Recognition of an Asgard thioredoxin domain by a helical minibinder

An arginine projecting from a loop near the target's amino terminus marked this binding site, alongside a stretch unusually rich in proline. The target was a thioredoxin domain-containing protein from the Asgard group, and the binder was a helical miniprotein of 80 residues. All structures and binding outcomes described here were predicted, with no experimental measurement behind them.

Target sequence: MTTLSEIRPDAPSSNEAIEIIKPAYRGGFIRQRDEYKLNSEAVEKLKGLINDYTVVILFADWCGDSRRALPVLALLEQELGKTIPALGGMTKPPYGSGKHWAVPPSPPEVDICDVTSSPTIMIFDKDGDEVGRIKTRPKMTPTIEDEIVKIIEDSRGNVRTL

Starting binder sequence: MSENAKKLLDYMRFLYSKVYESEDQVDQAQKYLKSSVKYGTVKQSEIVLNAIIEFLKEKVSPEELQKMKELFEAVIKEKQ

Modelled complex:
């Protein structure tokens, strides 16, 4: 399990990260941020939960799933008033390297935090311990914001009955 | 920023420029290295060094790799 201290302290916010995406890709991220409507029920739950948690995303500007995910987190920053650090530039490795990502130029956090998918969204509790992650897309719920709620609730013992 | 950190960053930009085809990749690699030099712990810096060694082996001369290692280790020593 990773800890929050393994993420660099100067990571840009999700909103700042969109602004520094290469021009060729930036427009798609901005359009998604402008058009996406957050699930208001999930946002209300997050307002009650998020102060005890930190969300971080590792992403790649060339990645369609990243283009859908980072804007959602940028909107959550605005709604929740809490920074969601974002590190970009995940780069595919040379064939046969045995690694998930080329480091450099990927952020070293991909190796430190065992990131295997683009994007990866990690959730840390107030002690800095990771309580879950979303790899690529939500797997348990229809939206990223719902999935963050679910991960937090499951970590607090609000486990969904199987 | 320390003199050893400046020497490391200058030398690494030189090496990255030899091995990458695009300035975007050089700039991205250098940006993360500079941040790691400024903010990284000893443990985090050792992980970064090992990743760079693995990346550069067989792409630069043994002499260049050794010089990079020495500069990086001097920076790591300053963090103690």

At the outset, binder residues Tyr32, Ser35 and Ser36 hydrogen-bonded to that arginine, Arg8, while binder Tyr16 and Phe55 rested against target Pro104. In each round, a script mutated the working design, meaning the best binder so far.

Round 1 put phenylalanine in place of both Gln25 and Ala29, isoleucine in place of Lys31 and histidine in place of Tyr39. Gln25 and Lys31 had only grazed the target, whereas Ala29 lay against target Pro104 and Pro105, and Tyr39 against Pro9 and Asp10. The variant was predicted to bind far worse. It had no reliable placement on the target; crowding at position 29 was one possible cause.

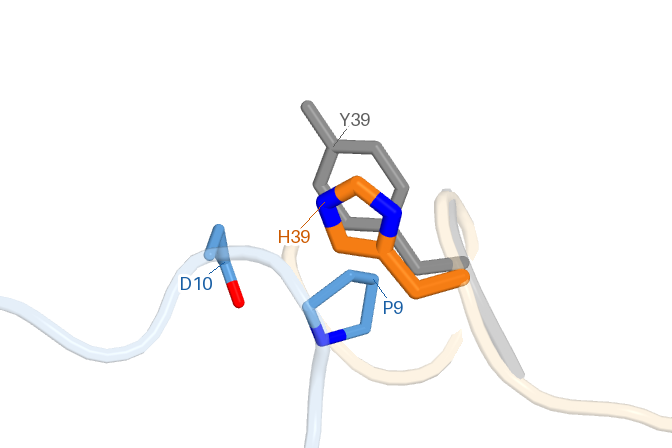
Histidine in place of Tyr39 near target Pro9 and Asp10, overlaid on the earlier pose, with the old side chain gray, the new one orange and target residues blue. Throughout, dashed lines are the polar contacts of just the one model drawn; the description keeps to bonds found in a majority of the models.

Round 2 introduced methionine in place of Tyr20, aspartate in place of Gln25, and isoleucine in place of both Gln28 and Ala51. Tyr20 had hydrogen-bonded to the target backbone at Pro104, and Gln28 at Gly89 and Pro105. Gln25 had brushed target Thr91 and Pro105, and Ala51 had touched Val103. This combination greatly outperformed its parent in silico and became the working design. Asp25 formed a salt bridge with target Lys22 and joined Ile28 against Pro105. Met20 met target Pro104, Ile51 reached Pro104, Pro108 and Asp111, and binder Phe55 picked up Val103. Nonpolar cover for the proline rings and a new charge pair plausibly outweighed the lost hydrogen bonds, though no mutation could be credited alone.

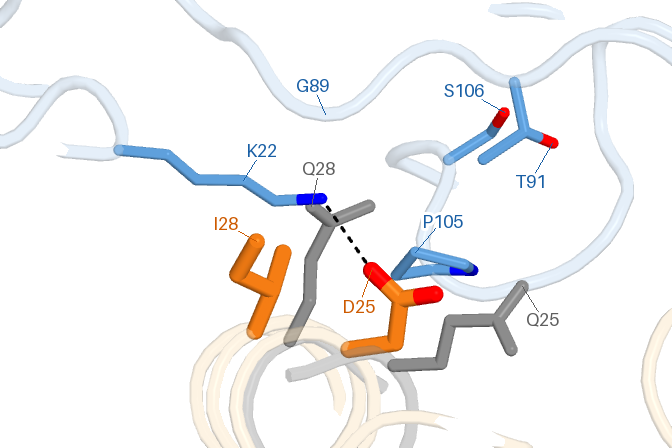
Isoleucine in place of Gln28 and aspartate in place of Gln25, with target Lys22, Gly89 and Pro105.

Round 3 tried phenylalanine in place of Met20, glutamate in place of Ile28, asparagine in place of Tyr39 and lysine in place of Ile51. Each old residue had leaned on at least one target proline. The mutations were predicted to weaken binding severely, and no dependable complex emerged. Charged groups at positions 28 and 51 may have been poorly accommodated, although the other changes could also have contributed.

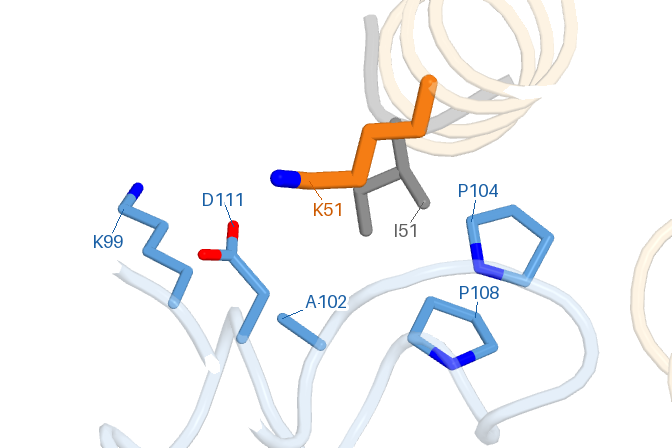
Lysine in place of Ile51, with target Lys99, Pro104, Pro108 and Asp111.

Round 4 put leucine in place of Asp25, the partner of target Lys22, and asparagine in place of Tyr39, which covered target Pro9 and Asp10. Predicted binding was much worse, and the binder's position became uncertain. Leucine could not keep the salt bridge, and asparagine lacked an aromatic face to lay on proline; either loss might have mattered.

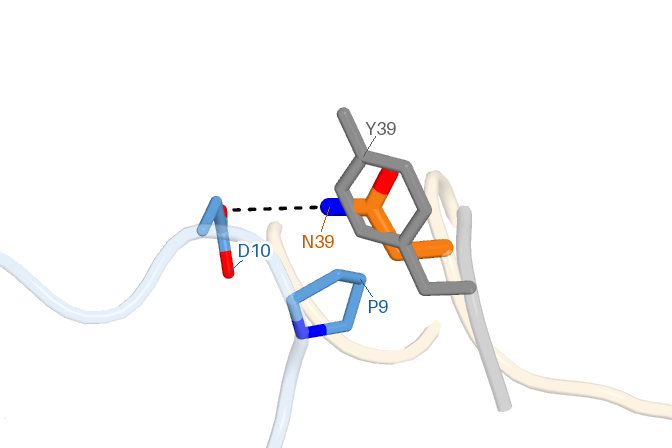
Asparagine in place of Tyr39, with target Pro9 and Asp10.

Round 5 brought arginine in place of Ser36, which hydrogen-bonded to target Arg8, and glycine in place of Tyr39, beside target Pro9 and Asp10. The variant underperformed badly in silico, without a convincing bound arrangement. The new arginine may have repelled Arg8, while glycine removed a packing surface and could have loosened the helix.

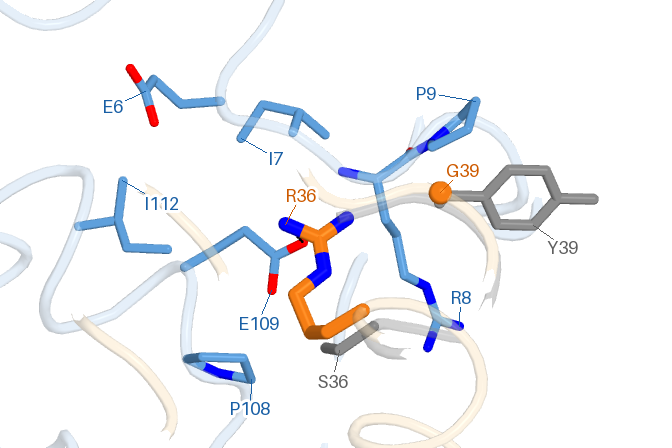
Arginine in place of Ser36 and glycine in place of Tyr39, with target Arg8, Pro9 and Glu109.

Round 6 tested phenylalanine in place of Tyr32 and isoleucine in place of Gln44. Tyr32 had nestled among target Arg8, Leu87, Ser106 and Pro107 and hydrogen-bonded to the Gly88 backbone; Gln44 had bonded to the backbone of target Ser5. The pair was predicted to impair binding greatly, leaving no trustworthy contacts to inspect. Both mutations removed hydrogen-bonding groups, which suggested that the tyrosine hydroxyl, the glutamine amide or both helped position the binder.

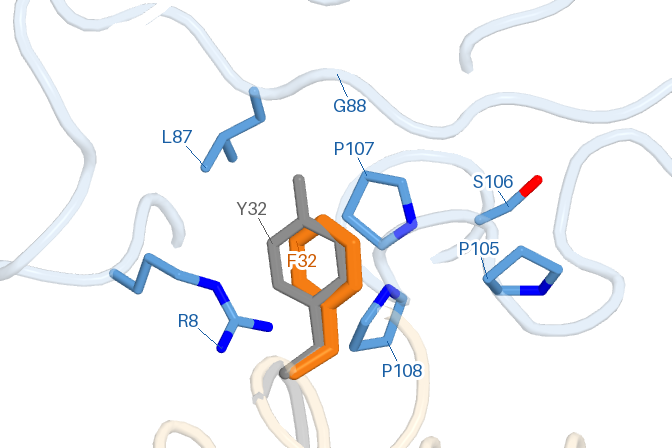
Phenylalanine in place of Tyr32, overlaid on the earlier pose, with target Arg8, Leu87, Gly88 and Pro107.

Round 7 put histidine in place of Tyr39, against target Pro9 and Asp10, and lysine in place of Leu49, which had no consistent target partner. Predicted binding was essentially unchanged, and neither mutation was kept. His39 preserved the tyrosine's contacts, and Lys49 stayed off the interface. Another flat ring apparently sufficed here, making histidine an unlikely sole cause of the decline in round 1.

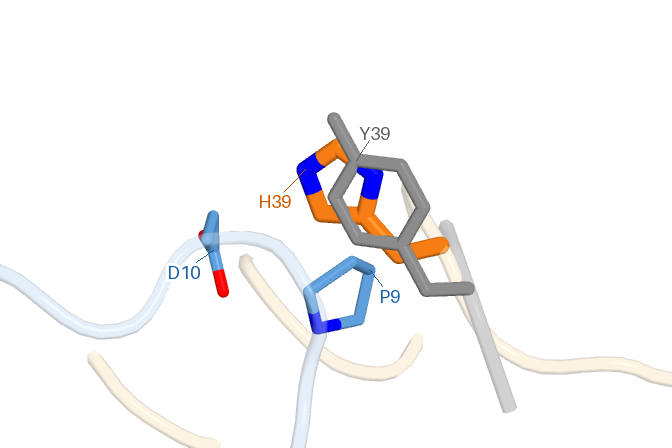
Histidine in place of Tyr39, with target Pro9 and Asp10.

Round 8 introduced arginine in place of Ile28, which touched target Pro105, and threonine in place of Ile52, which made no lasting target contact. The variant was predicted to bind better and became the working design. Arg28 retained Pro105, extended along target Gly88 and Gly89, and formed a salt bridge with Asp61. Its hydrocarbon stem probably supplied packing while its tip paired with the acid. Thr52 remained out of contact, though an indirect contribution was possible.

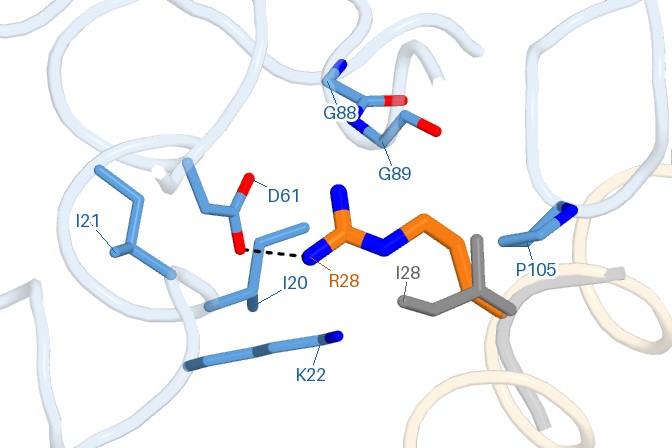
Arginine in place of Ile28, with target Asp61, Gly88, Gly89 and Pro105.

Round 9 tried threonine in place of Ser36 and isoleucine in place of Gln44, residues that had hydrogen-bonded to target Arg8 and Ser5, respectively. A large weakening of binding was predicted, with no well-defined docking. Threonine's extra methyl group might have crowded Arg8, but Ile44, shared with round 6, was also suspect.

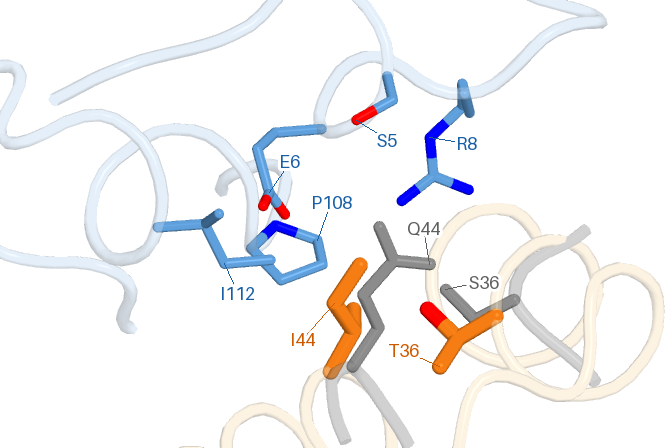
Isoleucine in place of Gln44 and threonine in place of Ser36, overlaid on the earlier pose, with target Ser5, Arg8 and Ile112.

Round 10 put glutamate in place of Ala29, which abutted target Pro105, and tryptophan in place of Tyr32, which spanned target Arg8 and Gly88. In silico, this variant fell far below the working design and could not be placed with confidence. Both replacements were larger, so a likely explanation was that this closely fitted part of the second helix lacked room.

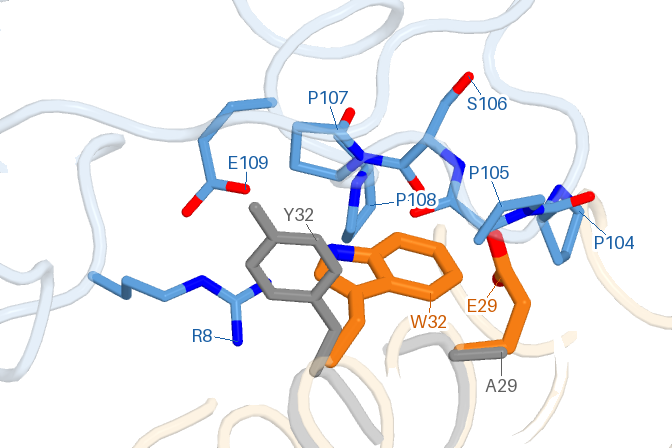
Tryptophan in place of Tyr32 and glutamate in place of Ala29, overlaid on the earlier pose, with target Arg8, Pro105 and Pro107.

Round 11 combined isoleucine in place of Met20, glutamate in place of Arg28, and asparagine in place of both Ser35 and Tyr39. On the target, Met20 had touched Pro104, Arg28 had paired with Asp61, Ser35 had hydrogen-bonded to Arg8 and Asp10, and Tyr39 had covered Pro9 and Asp10. These changes were predicted to impair binding heavily, and the modelled complex was unreliable. Glutamate facing Asp61 would be expected to turn attraction into repulsion, but its effect was not isolated.

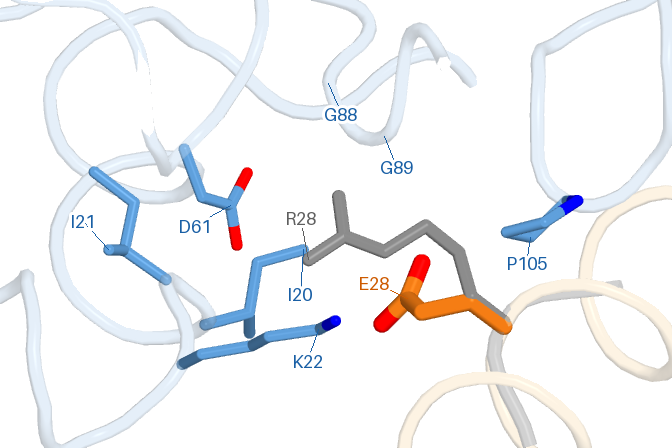
Glutamate in place of Arg28, overlaid on the earlier pose, with target Lys22, Asp61 and Pro105.

Round 12 brought isoleucine in place of Val37, which had no regular target partner, and leucine in place of Ile51, then touching target Ala102, Pro104 and Pro108. The pair was predicted to strengthen binding, and both were carried forward. Leu51 settled against target Ala102, Pro108 and Asp111, binder Glu54 gained contact with Val103, and Ile37 stayed outside the interface. Leucine's different branching may have fitted this surface better, or Ile37 may have helped within the binder.

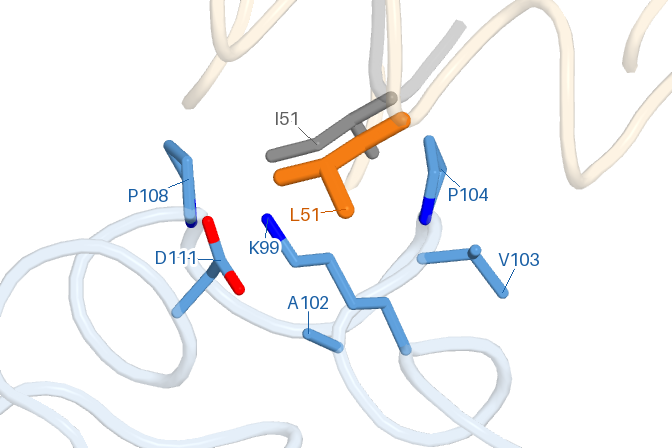
Leucine in place of Ile51, with target Ala102, Pro104, Pro108 and Asp111.

Round 13 put arginine in place of Gln44, by now resting on target Ile112, and aspartate in place of Glu54, which touched target Val103. The variant was predicted to bind much worse. Arg44 kept Ile112, hydrogen-bonded to the backbone of target Glu6 and paired with Glu109, but approached the positive Arg8. Asp54 no longer reached Val103, and binder Tyr16 lost Pro104. The new polar contacts seemingly came at the expense of packing elsewhere.

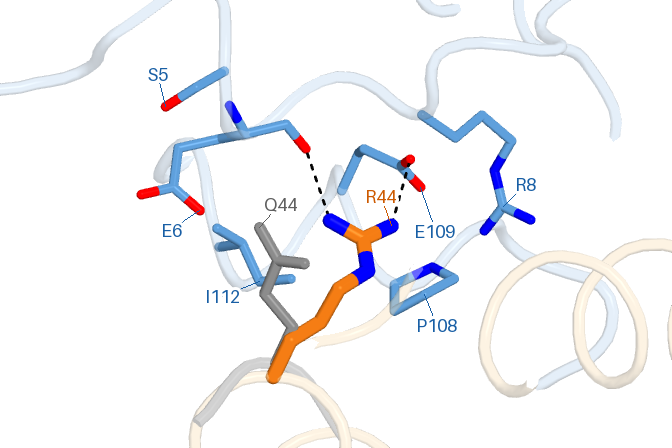
Arginine in place of Gln44, with target Glu6, Arg8, Glu109 and Ile112.

Round 14 paired arginine in place of Gln44 with isoleucine in place of Val48; the old residues had met target Ile112 and Pro108, respectively. It underperformed in silico by a wide margin. Arg44 made the same contacts as before, again near Arg8, and Ile48 retained Pro108, but binder Leu51 and Glu54 lost target Ala102 and Val103. The third helix may have been nudged from its seat.

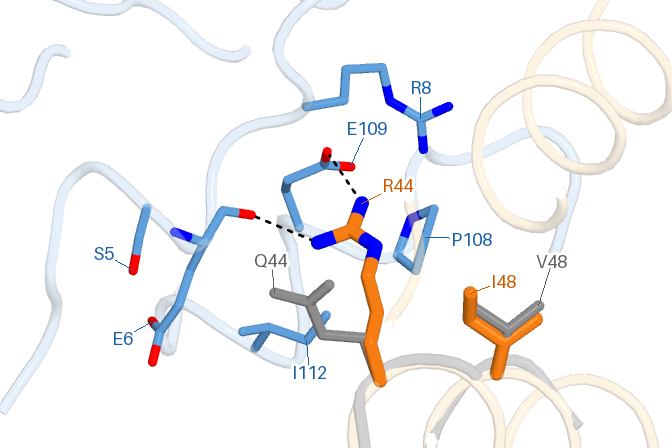
Arginine in place of Gln44 and isoleucine in place of Val48, with target Arg8, Pro108, Glu109 and Ile112.

Round 15 tested lysine in place of Gly40, a loop residue without persistent target contact, and arginine in place of Gln44, beside target Ile112. Predicted binding weakened sharply. Lys40 found no steady partner, while Arg44 engaged target Glu6, Glu109 and Ile112 without the close approach to Arg8. That repulsion therefore could not explain all three Arg44 variants. Each had lost the contact between binder position 54 and target Val103, suggesting that the long side chain disturbed the helix's fit, although it was never tested alone.

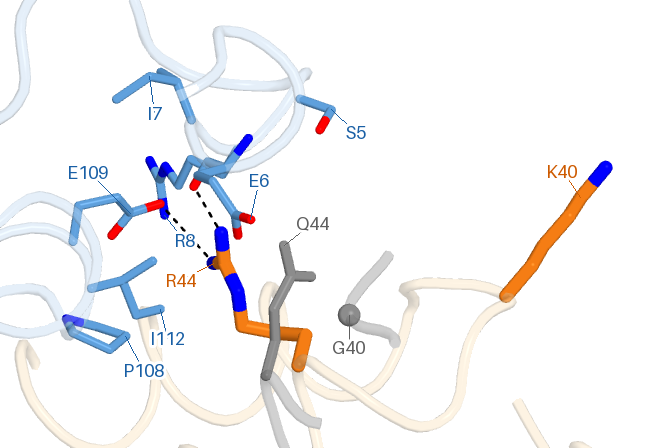
Arginine in place of Gln44 and lysine in place of Gly40, with target Glu6, Arg8, Glu109 and Ile112.

The best design overall came from round 12 and was predicted to bind far better than the start, with a confidently modelled interface. It carried Met20, Asp25, Arg28, Ile37, Leu51 and Thr52.

Final binder sequence: MSENAKKLLDYMRFLYSKVMESEDDVDRAQKYLKSSIKYGTVKQSEIVLNLTIEFLKEKVSPEELQKMKELFEAVIKEKQ

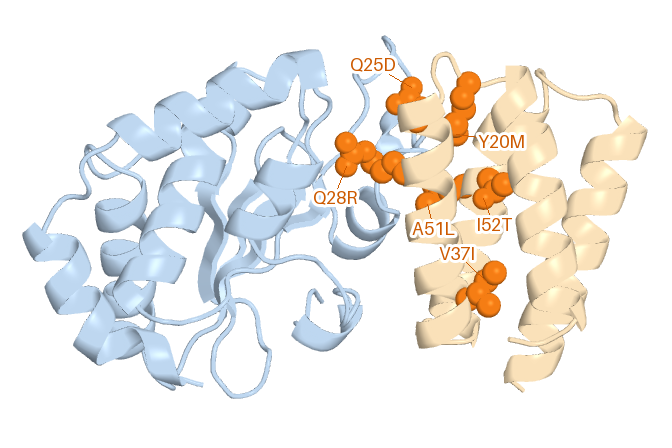
The final complex, with the target pale blue, the binder pale orange and side chains differing from the start as orange spheres.

Taken together, the predictions favored a binder that covered the target's Ala102 to Pro108 stretch with largely nonpolar side chains: Tyr16, Met20, a small Ala29, Val48, Leu51 and Phe55. Beside this patch they favored complementary charges, with aspartate at binder position 25 for target Lys22 and arginine at 28 for target Asp61. Around target Arg8, the preferred binders kept Tyr32 and the small hydroxyl side chains of Ser35 and Ser36, while tyrosine or histidine at 39 served against target Pro9. The changes to avoid, all judged in combinations, were bulk at 29, phenylalanine or tryptophan at 32, larger residues at 35 or 36, loss of the ring at 39, leucine at 25, glutamate at 28 and lysine at 51. At position 44, the predictions favored glutamine over isoleucine or arginine, even though arginine added a salt bridge.